# Editing a nanobody against a Solobacterium tRNA-binding protein

The surface our nanobody covers on this Solobacterium tRNA-binding protein is made of loops, strands and a short stretch of helix, with charged side chains scattered among hydrophobic ones.

Target sequence: MAAEVKKEVSFDVFGQLDFRAGTILKVEDVEKSTKLTKLTVDLGEEEPRTIVCSLREVREDYQSVAGKQALFLVNLAPRKIMGIESHGMLVTLGYDDGIADTLLFPEHPLPNGTRAS

Starting nanobody: DVQLVESGGGLVQPGGSLRLSCAASESISGVYLMAWYRQGPGEQRELVAVIYHFGATEYADSVKGRFTISRDNAKNMVYLLMSNLRPEDTAVYYCNRGDEDPWGQGTQVTVSS

This is the structural model for those sequences.
Amino acid sequence: MAAEVKKEVSFDVFGQLDFRAGTILKVEDVEKSTKLTKLTVDLGEEEPRTIVCSLREVREDYQSVAGKQALFLVNLAPRKIMGIESHGMLVTLGYDDGIADTLLFPEHPLPNGTRAS
Amino acid sequence: DVQLVESGGGLVQPGGSLRLSCAASESISGVYLMAWYRQGPGEQRELVAVIYHFGATEYADSVKGRFTISRDNAKNMVYLLMSNLRPEDTAVYYCNRGDEDPWGQGTQVTVSS
């Protein structure tokens, strides 16, 4: 049975979120954490971003995401997570439903930084 | 800035238990992690326990199996349940959003026979 739908939001709320395609260049463990993964992500910007996520905790085969394109929320304020400054969030499916996390892939390869709508 | 107020410390005998509380002035449901740290006399502040927004927890080896971190987002509270306390657990305990300013004043835990 699917989870109950959250409260309705206006289209304006959706419009404030900036989701983009990016390529995961590296997948590294976070020192002193058994739960966190550090991603180096090419989002079509001058330099790649560091994004901390929980893939190690929520799926067995977390190293295999290296080289893949996925969906990222890019306009989160940067924050320090276990000593690492993280710039954005990897968007996945499954965690809240008790399913091993899976990525959202573009149907076809895209230029990095391509925006969702 | 968020204000963090720790409480629940005190004097306890070895083998005893205490529950520490951390009240946050801003919502904690939107933060990536909350953590407890401790600092003994003349020592560096050390990480004790972490709870992530996705519910997973991590603990320092020295407290694993004895301490439990939890959070109540509705009340804006983080807790540390400490069991089977030892003299080496004596410290000022702080909660924080991941080693970031500002820090609260902490709450003293003293374990002595």

All structures and binding outcomes here are computed rather than measured. Numbering is sequential along each chain and follows no antibody scheme. Each round edits the binder's parent sequence, the best design so far. At the outset, the nanobody has no reliable placement on the target.

## Round 1: glycine in place of both Phe54 and Glu100

What is the expected affinity change for this variant?

Prediction: A decrease. The binding loops CDR2 and CDR3 each lose a side chain. Neither design can be placed with confidence, so contacts cannot explain the difference.

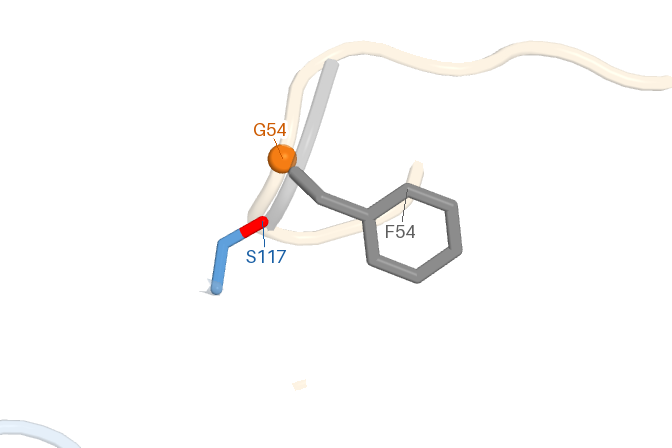
Glycine in place of Phe54 with target Ser117, showing the old residue in gray, the new in orange and the target in blue. Dashes in these pictures mark polar contacts in a single prediction; the text follows the consensus of the predictions, so the two can differ.

## Round 2: arginine in place of His53, aspartate in place of Glu100

What are these edits likely to do to binding?

Prediction: Likely enhance it greatly. A defined complex emerges. Binder Arg53 forms a salt bridge with target Asp101, rests against target Tyr95 and hydrogen-bonds through its backbone to target Glu57. Binder Asp100 pairs with target Arg79 and bonds to the backbone of target Lys80. Complementary charges may help position both loops, and both edits enter the parent sequence.

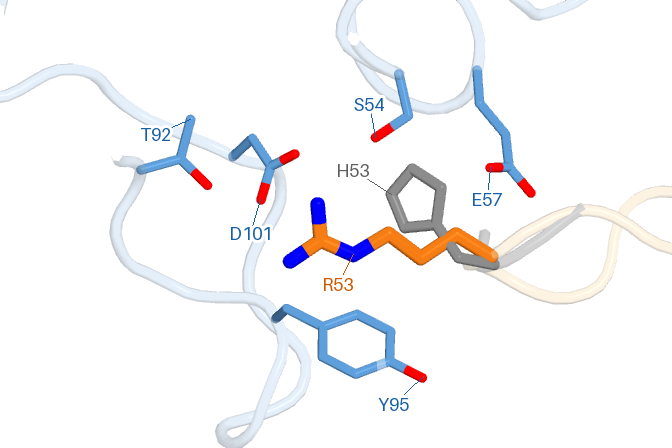
Arginine in place of His53, with target Glu57, Tyr95 and Asp101.

## Round 3: leucine in place of Phe54 and Glu58, arginine in place of Gly55

What's the effect on binding?

Prediction: Negative, strongly so. In the parent sequence, Phe54 lies against target Glu57, Val58, Tyr95 and Asp101, Gly55 bonds to target Glu57, and Glu58 bonds to target Thr34. The variant's placement is uncertain, perhaps because leucine supplies neither a broad ring nor side-chain hydrogen bonds.

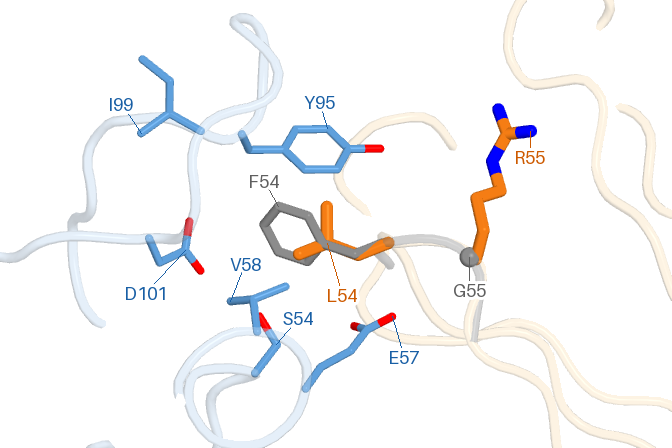
Leucine and arginine in place of Phe54 and Gly55, with target Glu57 and Tyr95.

## Round 4: tryptophan in place of Tyr32, leucine in place of Tyr52, valine in place of Gly98

Should this combination be avoided?

Prediction: Yes, binding drops sharply. Beforehand, binder Tyr32 covers target Val52, Cys53, Ser54 and Ile81, binder Tyr52 hydrogen-bonds to target Ser33, and binder Gly98 bonds backbone to backbone with target Met82. With all three loops altered, no dependable arrangement remains.

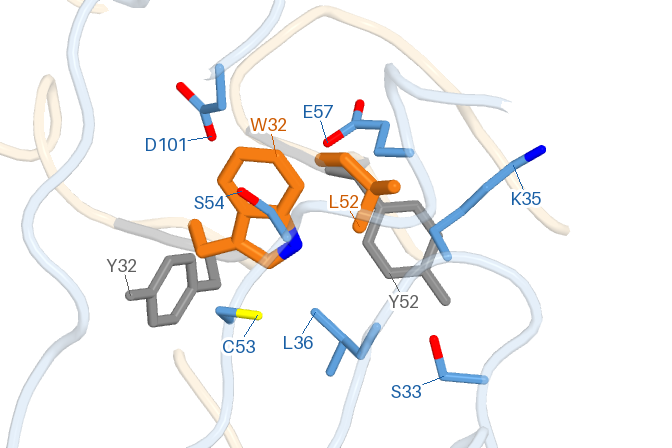
Tryptophan and leucine in place of Tyr32 and Tyr52, with target Ser33 and Cys53.

## Round 5: histidine in place of Ala56, alanine in place of Asp99, asparagine in place of Asp100

What affinity change should we expect?

Prediction: A large decrease. The complex becomes ill-defined. Histidine may crowd target Lys35 and Glu57, where alanine fits, and neutral asparagine cannot keep the salt bridge to target Arg79. Binder Asp99 has little contact to lose.

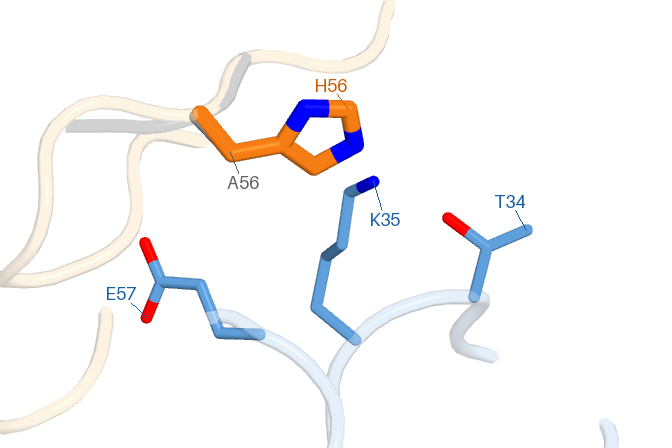
Histidine in place of Ala56, with target Thr34, Lys35 and Glu57.

## Round 6: leucine in place of Phe54, lysine in place of Glu58, alanine in place of Asp100

What is this trio likely to do to binding?

Prediction: Likely diminish it greatly. The binder gives up its ring against target Val58 and Tyr95 and its carboxylates beside target Thr34 and Arg79. Any of these losses could explain why it finds no clear position.

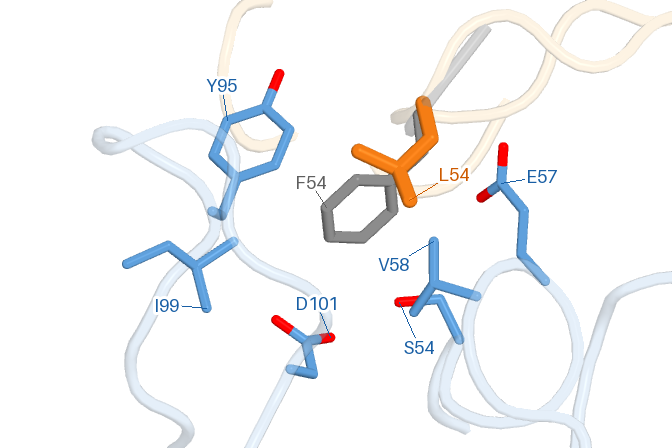
Leucine in place of Phe54, with target Val58 and Tyr95.

## Round 7: phenylalanine in place of Tyr32, arginine in place of Leu33

In brief, what's the effect on binding?

Prediction: Strongly negative. Phenylalanine lacks the hydroxyl that bonds to the backbone of target Val52, while arginine brings charge to the hydrophobic target pair Leu36 and Met82. Either might account for the unresolved placement.

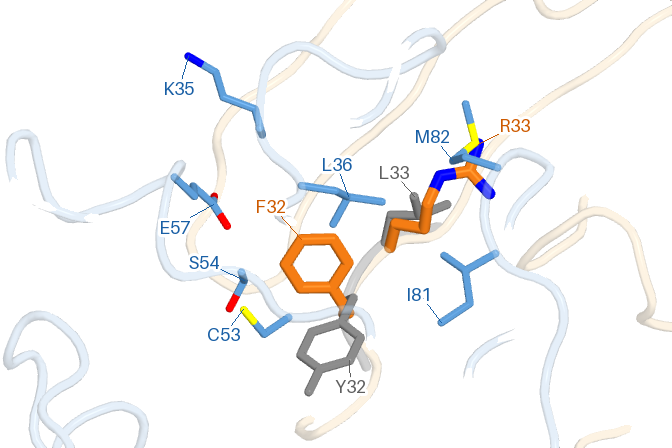
Phenylalanine and arginine in place of Tyr32 and Leu33, with target Leu36, Cys53 and Met82.

## Round 8: leucine in place of Arg53 and Phe54, tyrosine in place of Arg97

Should we avoid this set?

Prediction: Yes, binding falls steeply. Replacing binder Arg97 removes a like charge near target Arg79, but the salt bridge to target Asp101 and the ring against target Tyr95 also go. Those losses may dominate, as no convincing complex forms.

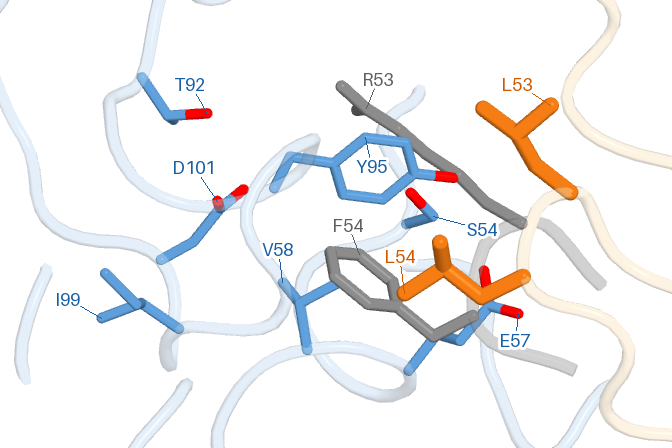
Leucine in place of Arg53 and Phe54, with target Glu57, Tyr95 and Asp101.

## Round 9: aspartate in place of Leu33, glutamate in place of Asp100

What is the expected change in affinity?

Prediction: A large decrease. Placement is unreliable. Aspartate is probably costly to bury against target Leu36 and Met82, and the longer glutamate may fit differently beside target Arg79 and Lys80.

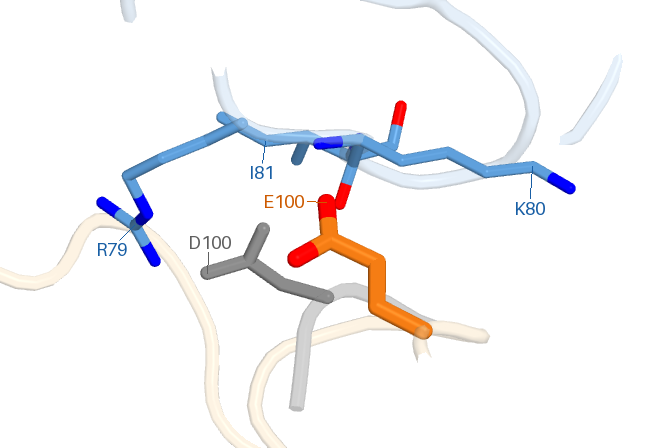
Glutamate in place of Asp100, with target Arg79, Lys80 and Ile81.

## Round 10: glutamate in place of Tyr52, histidine in place of Gly55

What's this pair likely to do to binding?

Prediction: Likely weaken it severely. Binder Tyr52 lies across target Lys35, Leu36 and Glu57, and the backbone of binder Gly55 bonds to that same Glu57. Trading the ring for an acid beside another acid plausibly explains why the variant has no settled position.

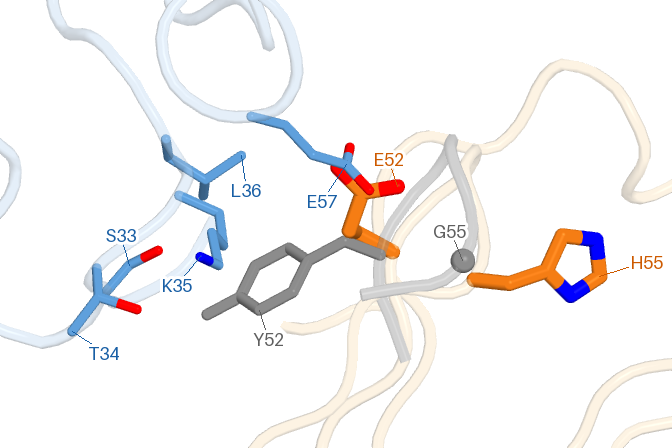
Glutamate and histidine in place of Tyr52 and Gly55, with target Lys35 and Glu57.

## Round 11: tyrosine in place of Ser29, methionine in place of Tyr32, serine in place of Ala56

What's the effect on binding?

Prediction: Positive. In CDR1, where Ser29 only grazes target Tyr95, tyrosine reaches target Tyr95 and Asp96 and hydrogen-bonds to the latter. Binder Met32 gives up a hydrogen bond but nestles among target Leu36, Val52, Cys53 and Ile81. Binder Ser56 adds a hydroxyl bond to target Glu57. No edit can be credited alone, and all three join the parent sequence.

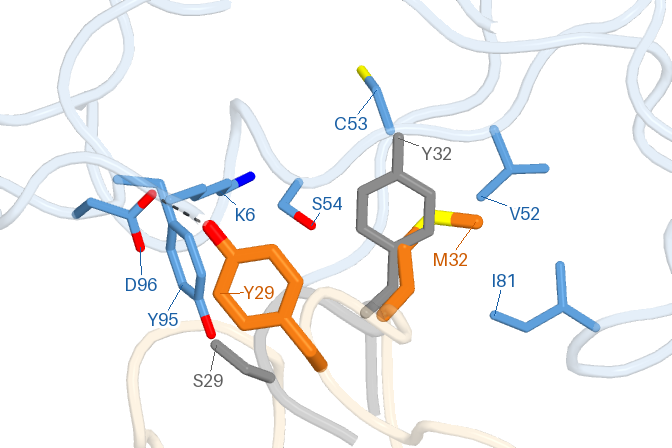
Tyrosine and methionine in place of Ser29 and Tyr32, with target Cys53, Tyr95 and Asp96.

## Round 12: tryptophan in place of Tyr29, threonine in place of Leu33, tyrosine in place of Asp99

Is this a combination to avoid?

Prediction: Yes, binding drops greatly. Tryptophan keeps the contacts with target Tyr95 and Asp96, threonine loses target Ile81, and the new tyrosine gains target Arg79 and Ile81. These contacts do not explain so large a fall.

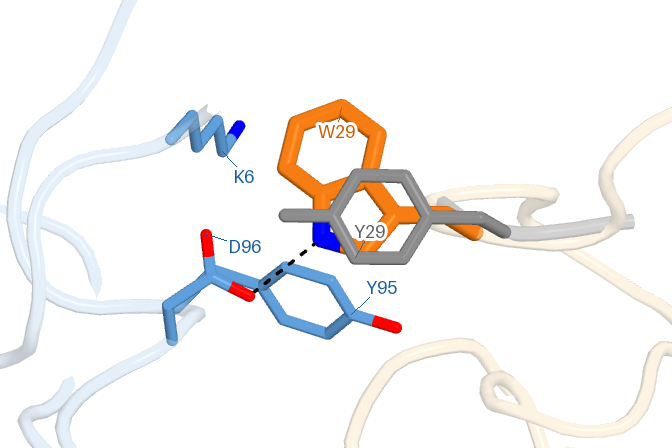
Tryptophan in place of Tyr29, with target Lys6, Tyr95 and Asp96.

## Round 13: glycine in place of Tyr52, methionine in place of Ser56, arginine in place of Gly98

What affinity change is expected here?

Prediction: A large decrease. The ring over target Lys35 and Leu36 disappears, as does serine's hydroxyl bond to target Glu57, and arginine may disturb the backbone pairing with target Met82. The binder's position becomes doubtful.

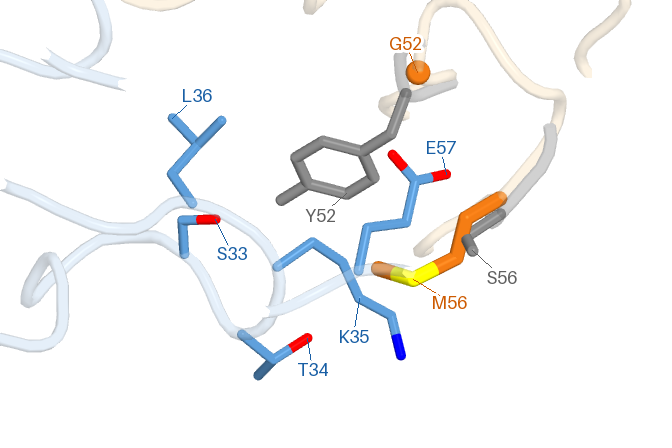
Glycine and methionine in place of Tyr52 and Ser56, with target Lys35 and Glu57.

## Round 14: isoleucine in place of Tyr29, glutamine in place of Ser56, glutamate in place of Asp100

What are these edits likely to do to binding?

Prediction: Likely diminish it greatly. Glutamine gains a bond to target Lys35 and glutamate a salt bridge to target Arg79. However, isoleucine only brushes target Tyr95, which also loses its bonds to binder Arg53 and Asn73. That loosening may outweigh the gains.

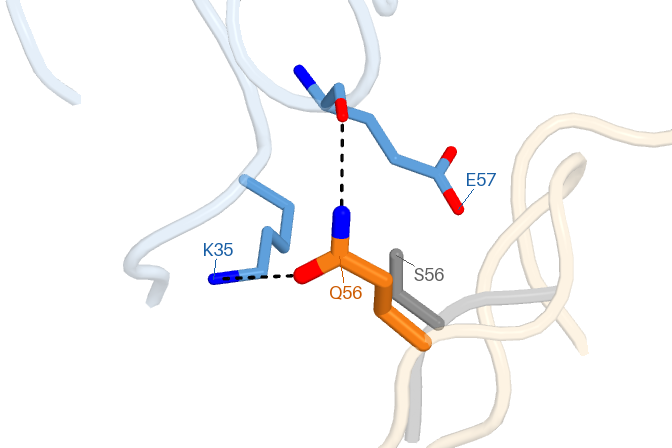
Glutamine in place of Ser56, with target Lys35 and Glu57.

## Round 15: phenylalanine in place of Leu33, tryptophan in place of Arg97

What's the effect on binding?

Prediction: Negative. Tryptophan keeps contact with target Arg79 without the like charge. Yet binder residues 32 and 33 both lose target Ile81, and binder Glu58 loses a bond to target Thr34, suggesting that the larger rings displace their neighbors.

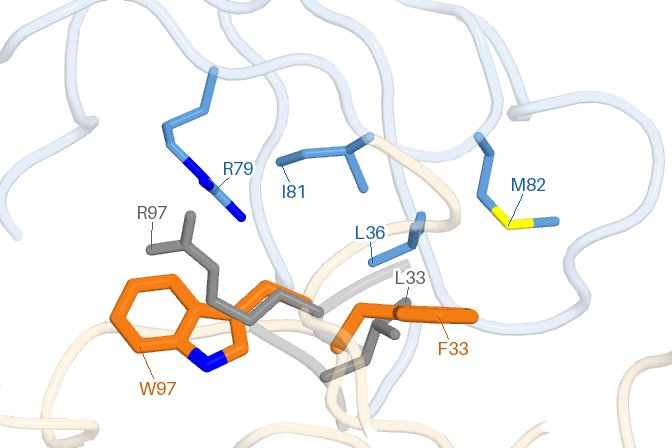
Phenylalanine and tryptophan in place of Leu33 and Arg97, with target Leu36, Arg79 and Met82.

## Round 16: tyrosine in place of Gly30, histidine in place of Tyr52

Should this pair be avoided?

Prediction: Yes, binding drops sharply. Binder Tyr30 gains a bond to target Lys6, but binder Tyr29 no longer rests on target Tyr95 and Asp96. Histidine preserves the old ring's packing yet loses the bond to target Ser33, perhaps for lack of reach.

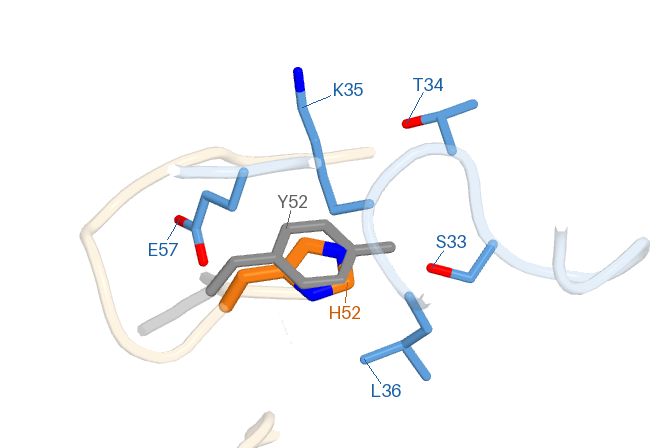
Histidine in place of Tyr52, with target Ser33, Lys35 and Glu57.

## Round 17: threonine in place of Tyr29, valine in place of Tyr52 and Gly98

What is the expected affinity change?

Prediction: A large decrease. No trustworthy complex remains. Short, branched side chains probably cannot replace the rings against target Tyr95 and Lys35, and valine may strain the backbone that meets target Met82.

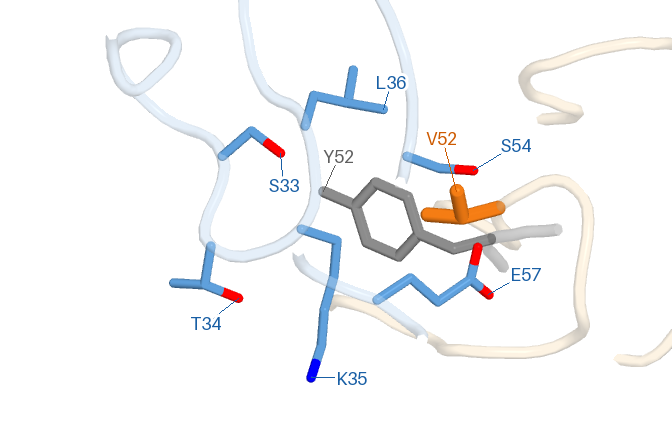
Valine in place of Tyr52, with target Ser33, Lys35 and Leu36.

## Round 18: arginine in place of Gly55, tyrosine in place of Arg97, glutamate in place of Asp99

What's this trio likely to do to binding?

Prediction: Likely enhance it. Binder Arg55 keeps the backbone bond to target Glu57, tyrosine meets target Arg79 without repulsion, and glutamate forms a salt bridge with target Lys32 that the shorter aspartate lacks. Binder Met32 trades several contacts for target Met89.

Better charge matching is a plausible cause, and all three edits are kept. Two also appear in rounds 3 and 8, a reminder that a losing combination does not condemn each member.

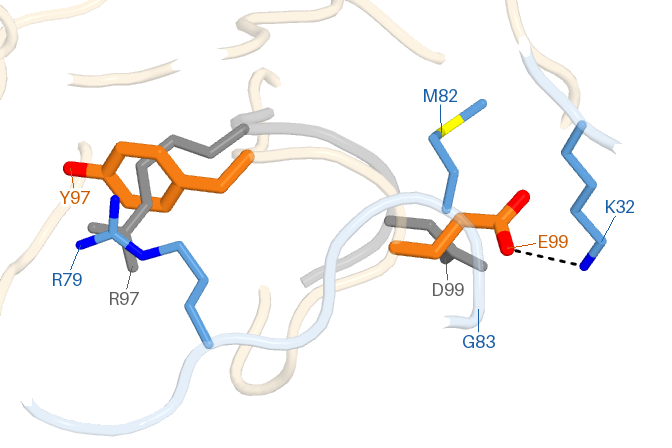
Tyrosine and glutamate in place of Arg97 and Asp99, with target Lys32 and Arg79.

## What does this target want from a binder?

The best design combines rounds 2, 11 and 18, and is predicted to bind far better than the start, with a confidently modelled interface.

Final sequence: DVQLVESGGGLVQPGGSLRLSCAASESIYGVMLMAWYRQGPGEQRELVAVIYRFRSTEYADSVKGRFTISRDNAKNMVYLLMSNLRPEDTAVYYCNYGEDDPWGQGTQVTVSS

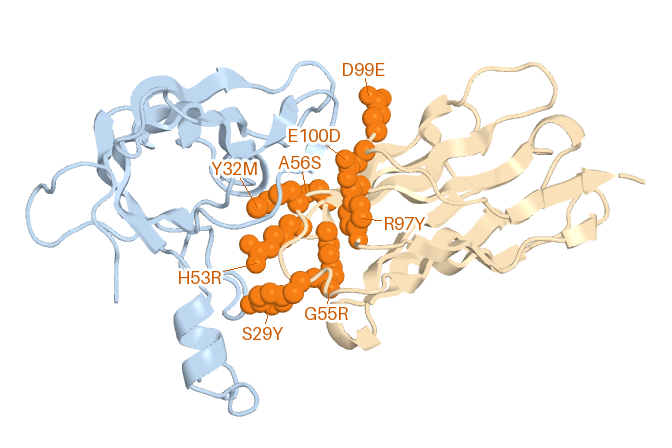
The final complex, with the target pale blue, the binder pale orange and side chains that differ from the start as orange spheres.

The predictions favor a CDR2 whose backbone at positions 53 to 56 bonds to target Glu57, helped by the small hydroxyl side chain of binder Ser56. Aromatic Tyr52 and Phe54 supply this loop's packing, and its Glu58 bonds to target Thr34. Target Tyr95 gathers binder Tyr29, Arg53, Phe54 and framework Asn73, while hydrophobic binder Met32 and Leu33 cover target Cys53, Met89, Leu36 and Met82.

In CDR3, they favor neutral Tyr97 beside target Arg79, Gly98 against the backbone of target Met82, and acidic Glu99 near target Lys32. Binder Arg53 and Asp100 remain, although their early salt bridges do not persist.

They disfavor combinations that replace binder Tyr29, Tyr52 or Phe54, put charge or polarity at position 33, or add bulk at 56 or 98. Because every round bundles edits, each single-position preference remains an inference.